# Substitutions in a nanobody designed against an IS402-like domain protein

The starting design was a 125-residue nanobody modelled against an insertion element IS402-like domain-containing protein from the Terrabacteria group. Structures and binding changes alike were computed, not measured in the lab.

Target: MIHNYISNVSREQFELIREDLENARKRTRPRTVDLYEIFCGVLYMLTTGCQWRNLPSDFPNWQTVYFYYQIWRKVDEKGISLLEEVHKKIG

Starting design: QVQLVESGGGVVQTGDSLMLSCTVSGHTSSIVFYGWFRQTPRKQREFVAAILPSLGIGIYGNSVKGRFTVSRDNAKNMVYLRMNSLKPEDTAVYFCAVKLSFEVSDSGNPPYDYWGQGTQVTVSS

Modelled complex:
Amino acid sequence: MIHNYISNVSREQFELIREDLENARKRTRPRTVDLYEIFCGVLYMLTTGCQWRNLPSDFPNWQTVYFYYQIWRKVDEKGISLLEEVHKKIG
Amino acid sequence: QVQLVESGGGVVQTGDSLMLSCTVSGHTSSIVFYGWFRQTPRKQREFVAAILPSLGIGIYGNSVKGRFTVSRDNAKNMVYLRMNSLKPEDTAVYFCAVKLSFEVSDSGNPPYDYWGQGTQVTVSS
């Protein structure tokens, strides 16, 4: 049984940025990937420093989380990543 | 250059609540995450909670989920950890820390750039 131990990120909080994160990968099919769960996995990695392979099993597969982290972290022509843009947009 | 000072620690009884504060000063404009960690003399530093204040999102370690809440007051540059239903196992020195980037570090070590000196919390049985 896989448990959701690690994050209190609510789906409501995620809705503030969902469209931005979905649009970062223009070829992503909507309903086949739960971006909320992937985003929670990225936040867990950012805040804990654990090794990627040790990402708790109640998150999506670590390789999928890493894949989206790389997309969201990739900088644009101004040197700003989507993660930084979302942070500035809300903050 | 960021300075962090924890306060609010003390001796309490099992079942009590306690709120820790962290005063953050200096060059704070680049801070992305605020975190809370704890350490006992014989164990490595354990992740407790973190907050991404721009989105109001809290992240919690499994041992404290449902009992602890992290929050921030932007106007006062204060970060809080409210601890409810305290247990003897929560006895530790609690540290606040700040992270200035969205870089993942998978070293196994906490990826924070500046740390406070810590405040002792002791929970009597």

Numbering is sequential along each chain and follows no antibody scheme. Binder F33, F47, A50 and Y112 gathered around T47 on a target helix. CDR2 covered target F39, L43 and I90, while CDR3 reached target W52, Y69 and R73. Each mutant was made from, and compared with, the best design so far, termed the incumbent.

## L55->M

Binder L55, in CDR2, rested against target F39 and I90. The L55->M mutant was predicted to bind about as strongly as the incumbent and was not retained. Methionine kept only target I90, while the binder G58 backbone gained a hydrogen bond to target N8, possibly offsetting the loss.

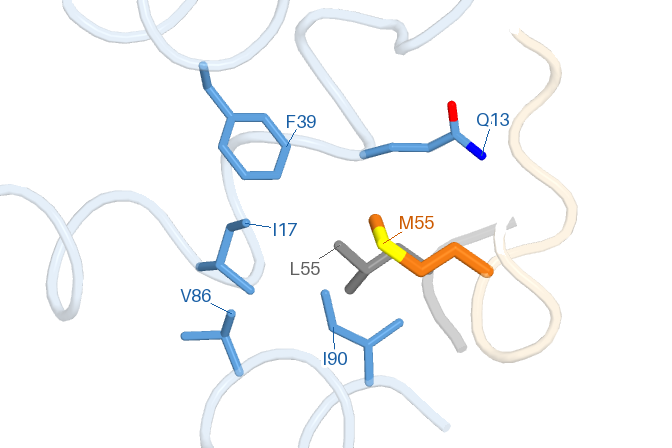
L55->M beside target F39 and I90, with the old side chain gray, the new one orange and target residues blue. Here and below, any dashes link polar atoms that lie close in one sampled model; some don't hold up in repeat predictions, and the text doesn't count them.

## K99->R + G108->S

In CDR3, binder K99 touched target L46, and binder G108 shared a backbone hydrogen bond with target G49. With both substitutions in place, predicted engagement was worse than the incumbent's. No reliable pose emerged, though either larger side chain might have disturbed the loop's fit.

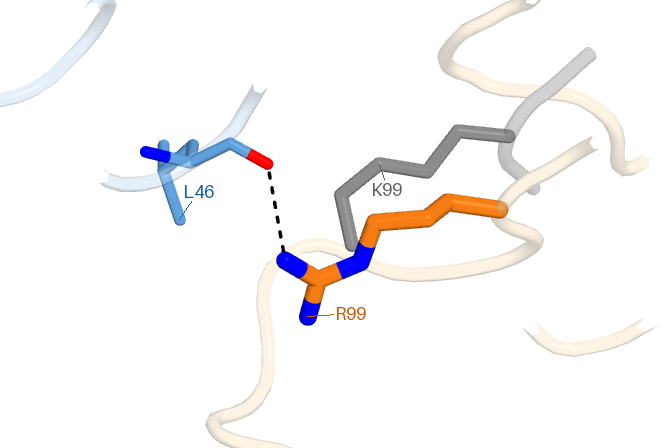
K99->R beside target L46.

## F102->Y + V104->Q + N109->Q

In CDR3, binder F102 contacted target L46, L83, E84 and H87; binder V104 met target M45, L46, W52 and Y69; and binder N109 grazed target T48 and G49. Together, the substitutions weakened the predicted association. The pose was uncertain, but burying new polar groups among hydrophobic residues may have been costly.

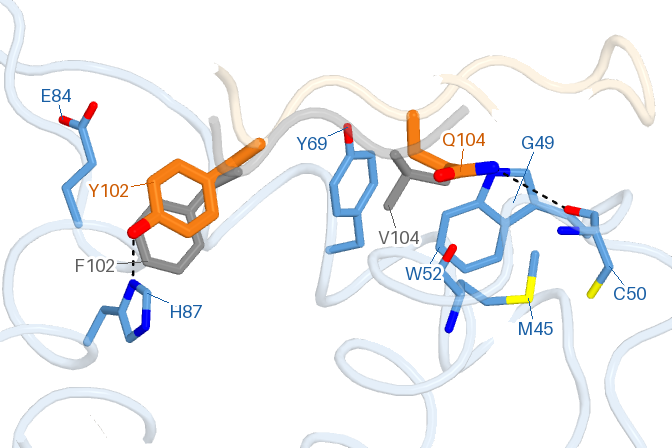
F102->Y + V104->Q with target M45, W52, Y69, E84 and H87.

## L52->F

Binder L52, in CDR2, only brushed target L43 and H87. The L52->F mutant was predicted to bind far better and became the incumbent. Phenylalanine lay against target F39 and L43, and binder V32, S54 and L55 gained contacts with target H87, I90 and Q13, respectively, although binder I57 left target V9. The ring probably filled hydrophobic space that leucine had left open.

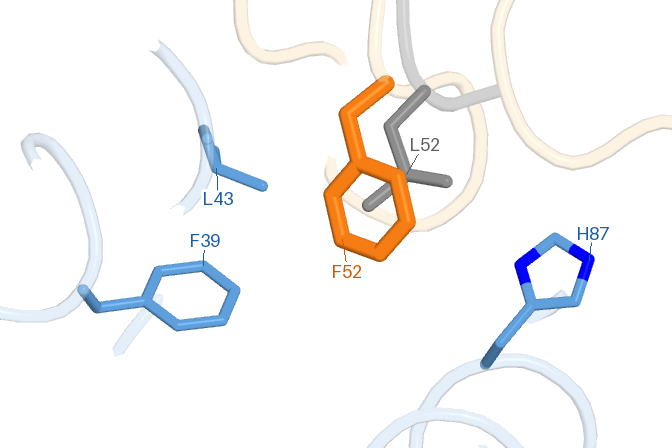
L52->F with target F39, L43 and H87.

## K99->Q + Y112->V

Binder K99 touched target L46, while binder Y112, in CDR3, leaned on target T47 and hydrogen-bonded to its backbone. The mutant's modelled grip was far looser than before, with no dependable pose. Valine cannot make tyrosine's side-chain hydrogen bond, a plausible cost that was not separated from that of K99->Q.

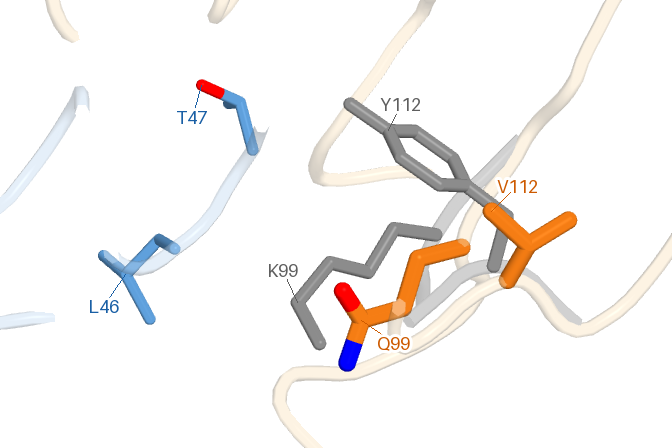
K99->Q + Y112->V laid onto the earlier pose, beside target L46 and T47.

## N109->V + P111->L + Y112->W

Binder N109 skimmed target G49, binder P111 contacted target T47 and G49, and binder Y112 held target T47. Computed binding moved upward, and all three substitutions were carried forward. Tryptophan preserved tyrosine's interactions, valine stayed marginal and leucine made no stable contact. Binder I31 and K65 gained hydrogen bonds to target H87 and Y5, respectively, and binder P110 met target T48. The interface may have resettled, but no single substitution could be credited.

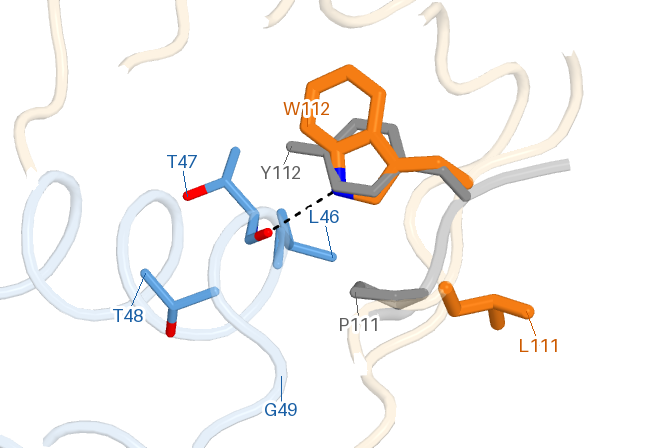
P111->L + Y112->W beside target L46, T47, T48 and G49.

## V104->A + W112->Y

Binder V104 sat among target M45, L46, W52 and Y69, and binder W112 held target T47. The mutant seemed, by prediction, to bind about as strongly as the incumbent, which stayed. Alanine lost target M45 and L46 but kept the backbone hydrogen bond to target Y69, and tyrosine still bonded to target T47. Those bonds perhaps mattered more than the packing lost here and nearby.

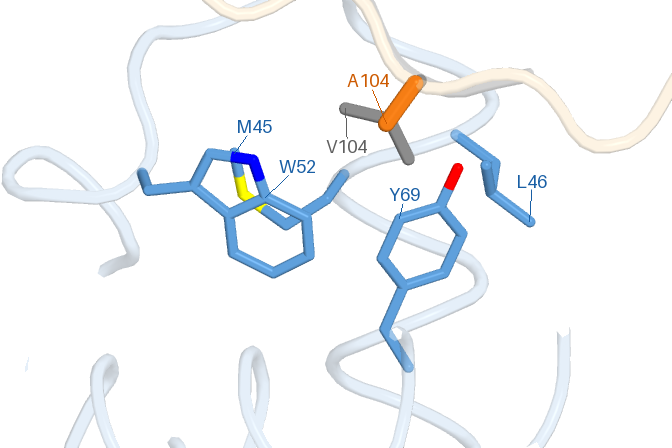
V104->A among target M45, L46, W52 and Y69.

## F33->W + V104->I

Binder F33, in CDR1, lay across target L43, L46 and T47, and binder V104 occupied the pocket by target W52 and Y69. With both enlarged, predicted engagement was far worse, and the pose was unresolved. Crowding at either site was a possible cause.

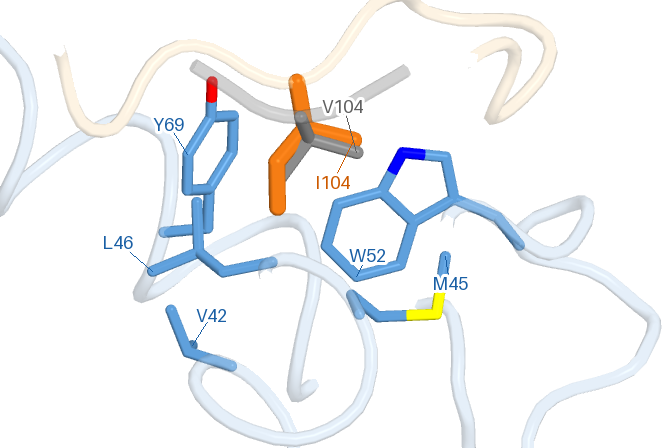
V104->I among target V42, M45, L46, W52 and Y69.

## V104->F + P110->M

Binder V104 occupied the same pocket, and binder P110 touched target T48. Relative to the incumbent, the pair greatly weakened the predicted association and gave no trustworthy pose. Phenylalanine may have overfilled the pocket, or removing proline may have loosened CDR3.

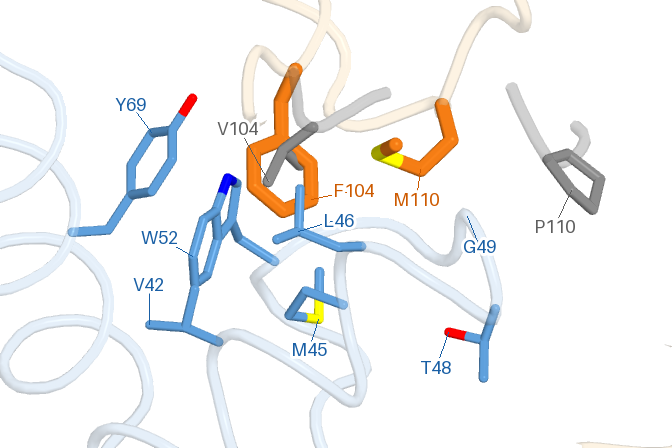
V104->F + P110->M with target M45, T48, W52 and Y69.

## V104->A

Binder V104 combined side-chain packing with a backbone hydrogen bond to target Y69. The V104->A mutant was predicted to bind about equally and was not kept. Alanine contacted only target Y69, with the bond intact, so valine's extra bulk appeared dispensable. Taken with V104->A + W112->Y, this also suggested that either aromatic residue served at binder position 112.

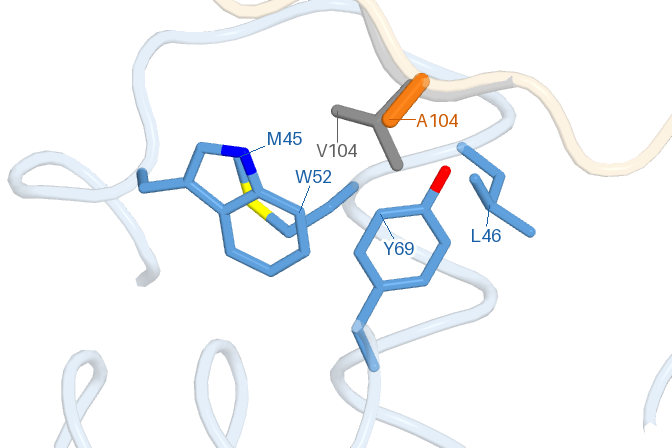
V104->A with target M45, L46, W52 and Y69.

## I57->R + I59->L

In CDR2, binder I57 contacted target I6, S10, F39 and L43, and binder I59 contacted target I6, L43 and Y44. The mutant's computed grip was much looser. Arginine lay instead against target V9 and C40, and leucine against target L43 and T47. Binder Y60, N62 and K65 lost their hydrogen bonds to target Y5. Added charge or altered branching on this hydrophobic patch probably disturbed pairing with the target's N-terminal loop.

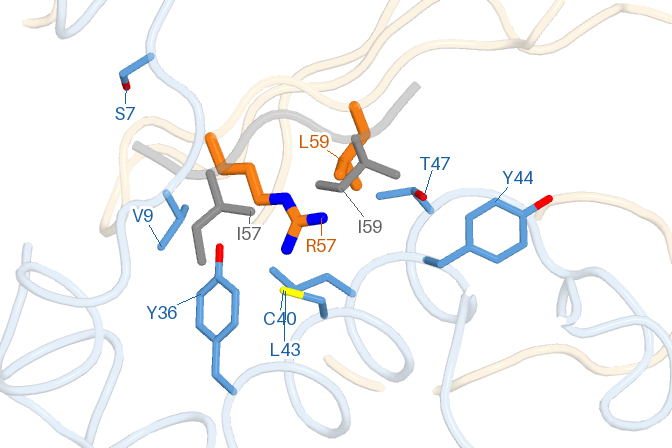
I57->R + I59->L with target V9, C40, L43, Y44 and T47.

## P53->W + S101->T

Neither binder P53, in CDR2, nor binder S101, in CDR3, touched the target consistently. Modelled binding moved upward, and the mutant became the incumbent. The new residues also lacked stable contacts, although binder S54 gained packing against target H87. The contacts did little to explain the gain, which may have reflected loop shape.

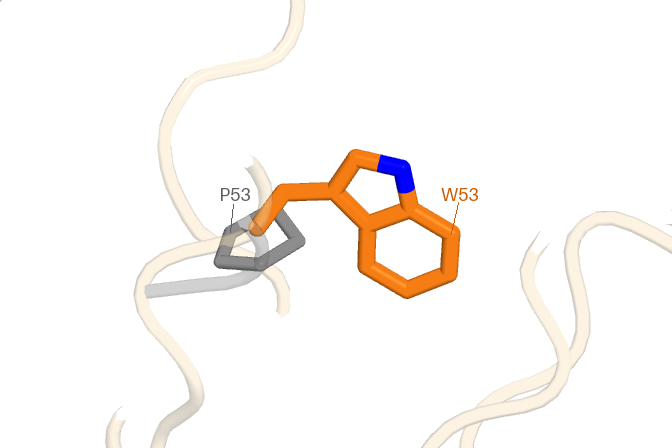
P53->W, with no target residue near enough to draw.

## D106->N

Binder D106, in CDR3, rested on target Q51 and W52. The D106->N mutant was expected to bind about as strongly as the incumbent, which remained. Asparagine lost target Q51 but hydrogen-bonded to the target W52 backbone, and binder S105 bonded to the target G49 backbone. The negative charge seemed unnecessary.

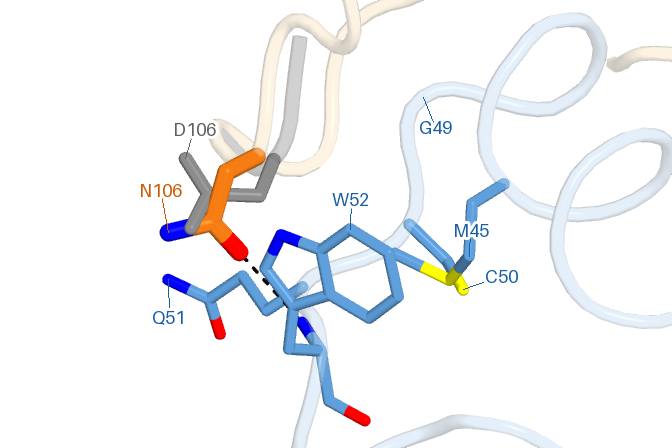
D106->N beside target G49, Q51 and W52.

## E103->D

Binder E103, in CDR3, formed a salt bridge with target R73. With E103->D in place, predicted engagement matched the incumbent's, and glutamate was kept. Aspartate preserved the bridge, suggesting that either chain length could reach.

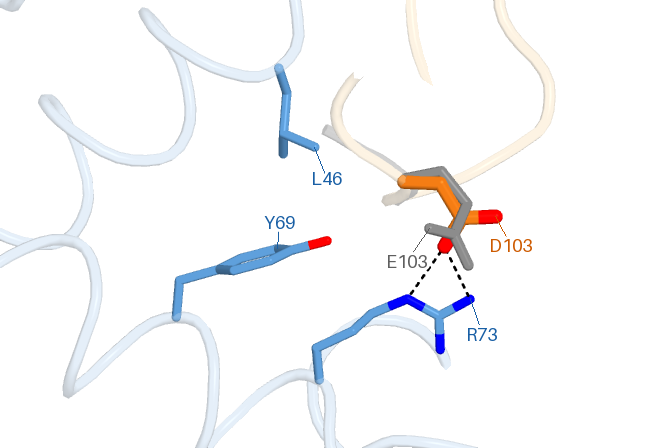
E103->D beside target Y69 and R73.

## F52->H + I57->M

Binder F52 covered target F39 and L43, and binder I57 touched target S10 and L43. The substitutions sharply weakened the modelled association, leaving the placement uncertain. The smaller, more polar histidine probably suited this patch poorly, although methionine may have contributed.

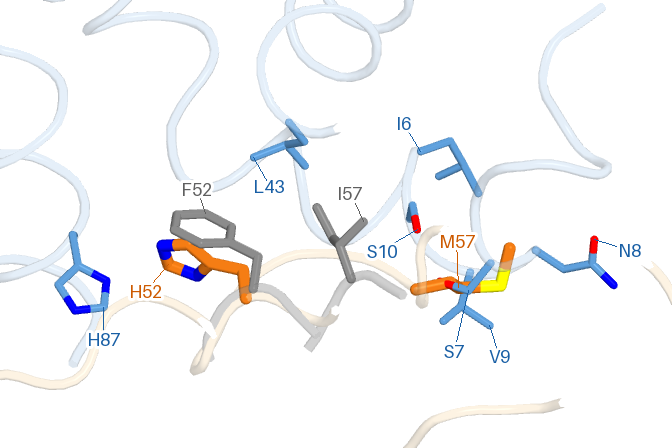
F52->H + I57->M laid onto the earlier pose, with target I6, S10, L43 and H87.

## F33->V + G56->F

Binder F33 spanned target L43, L46 and T47, while binder G56, in CDR2, grazed target S7. The mutant was predicted to bind far worse and could not be placed reliably. Valine may have left a central gap, or replacing glycine may have strained CDR2.

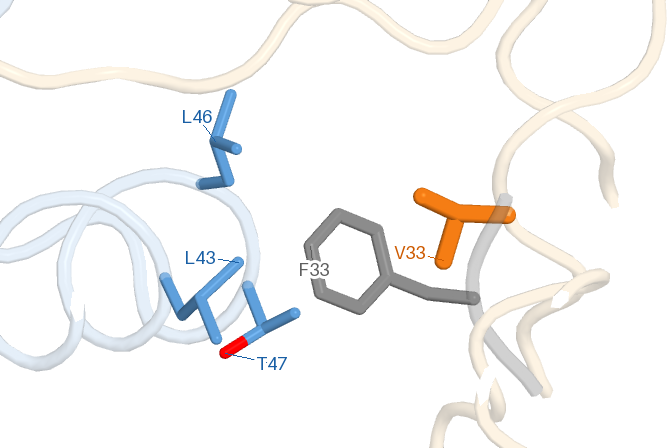
F33->V beside target L43, L46 and T47.

## F52->L + S54->D

Binder F52 covered target F39 and L43, while binder S54 hydrogen-bonded to target H87 and touched target I90. The mutant's predicted grip was far looser. Both new residues kept those partners, but binder I31 lost its bond to target H87, and binder V104 lost target M45 and W52. Given the earlier effect of L52->F alone, removing the ring was the likely cause, though aspartate's charge could have added to it.

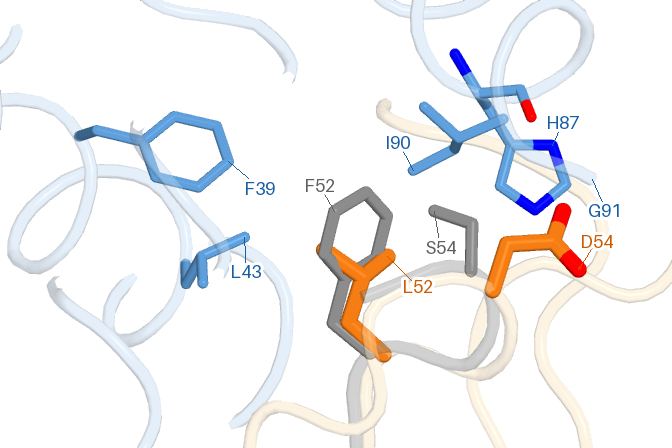
F52->L + S54->D with target F39, L43, H87, I90 and G91.

## F102->M + E103->I + W112->L

Binder F102 lay among target L46, L83, E84 and H87, binder E103 paired with target R73, and binder W112 bonded to target T47. Computed binding moved steeply downward, with no credible pose. Losing the rings, the charge or the hydrogen-bond donor could each have contributed.

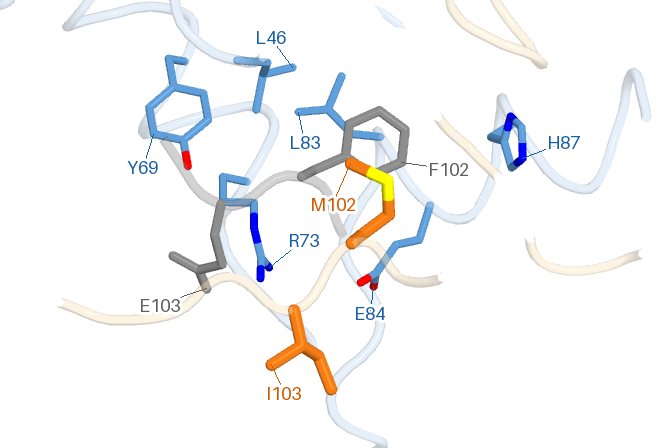
F102->M + E103->I laid onto the earlier pose, with target L46, R73, L83 and H87.

## V104->T + S107->T

Binder V104 sat among target M45, L46, W52 and Y69, and binder S107, also in CDR3, brushed target G49. The mutant was predicted to bind about as strongly as the incumbent and was not adopted. Binder T104 kept most of the packing and hydrogen-bonded to the target M45 backbone, while binder T107 stayed peripheral. Threonine probably fitted because it resembles valine in shape and its hydroxyl found a partner.

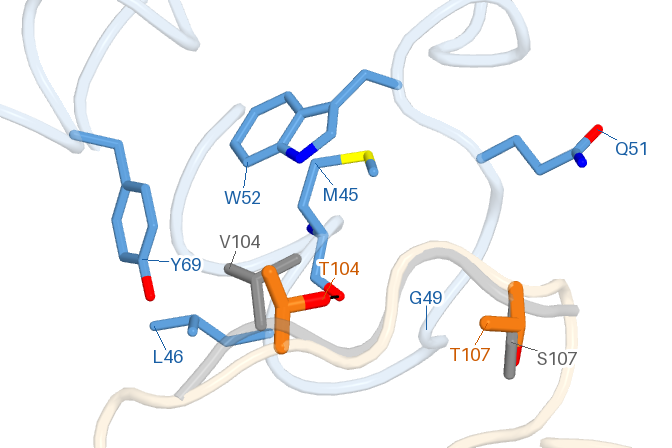
V104->T + S107->T with target M45, G49, Q51, W52 and Y69.

## Final design

The best design carried L52->F + P53->W + S101->T + N109->V + P111->L + Y112->W. It was predicted to bind far better than the start, through a confidently modelled interface.

Final sequence: QVQLVESGGGVVQTGDSLMLSCTVSGHTSSIVFYGWFRQTPRKQREFVAAIFWSLGIGIYGNSVKGRFTVSRDNAKNMVYLRMNSLKPEDTAVYFCAVKLTFEVSDSGVPLWDYWGQGTQVTVSS

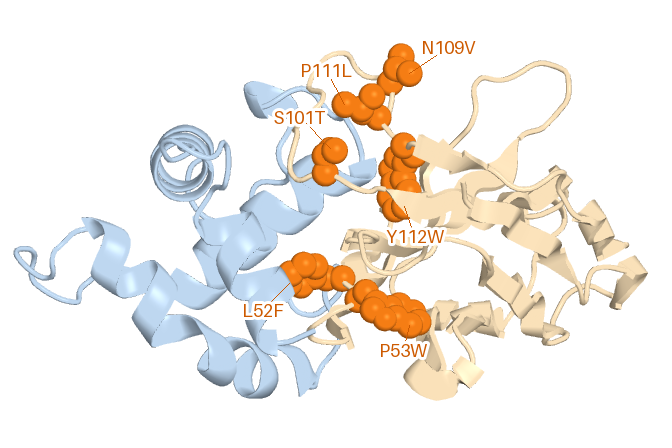
The final complex, with the target pale blue, the binder pale orange and side chains that differ from the start as orange spheres.

The predictions favored hydrophobic coverage of the target helix bearing F39, L43, L46 and T47. The clearest preference was for phenylalanine at binder position 52. Combined substitutions also supported, less directly, keeping binder F33 and F102 against that helix, and binder I57 and I59 beside the target's N-terminal loop.

In CDR3, the predictions favored an aromatic hydrogen-bond donor at position 112 for the target T47 backbone, and accepted either acid at position 103 opposite target R73. Binder position 104 accommodated alanine, valine or threonine, whereas every mutant with a larger residue there fared worse, always alongside other changes. With the same caveat, the predictions argued against replacing binder K99, resizing binder F33, or putting polar or charged side chains on the hydrophobic face of CDR2.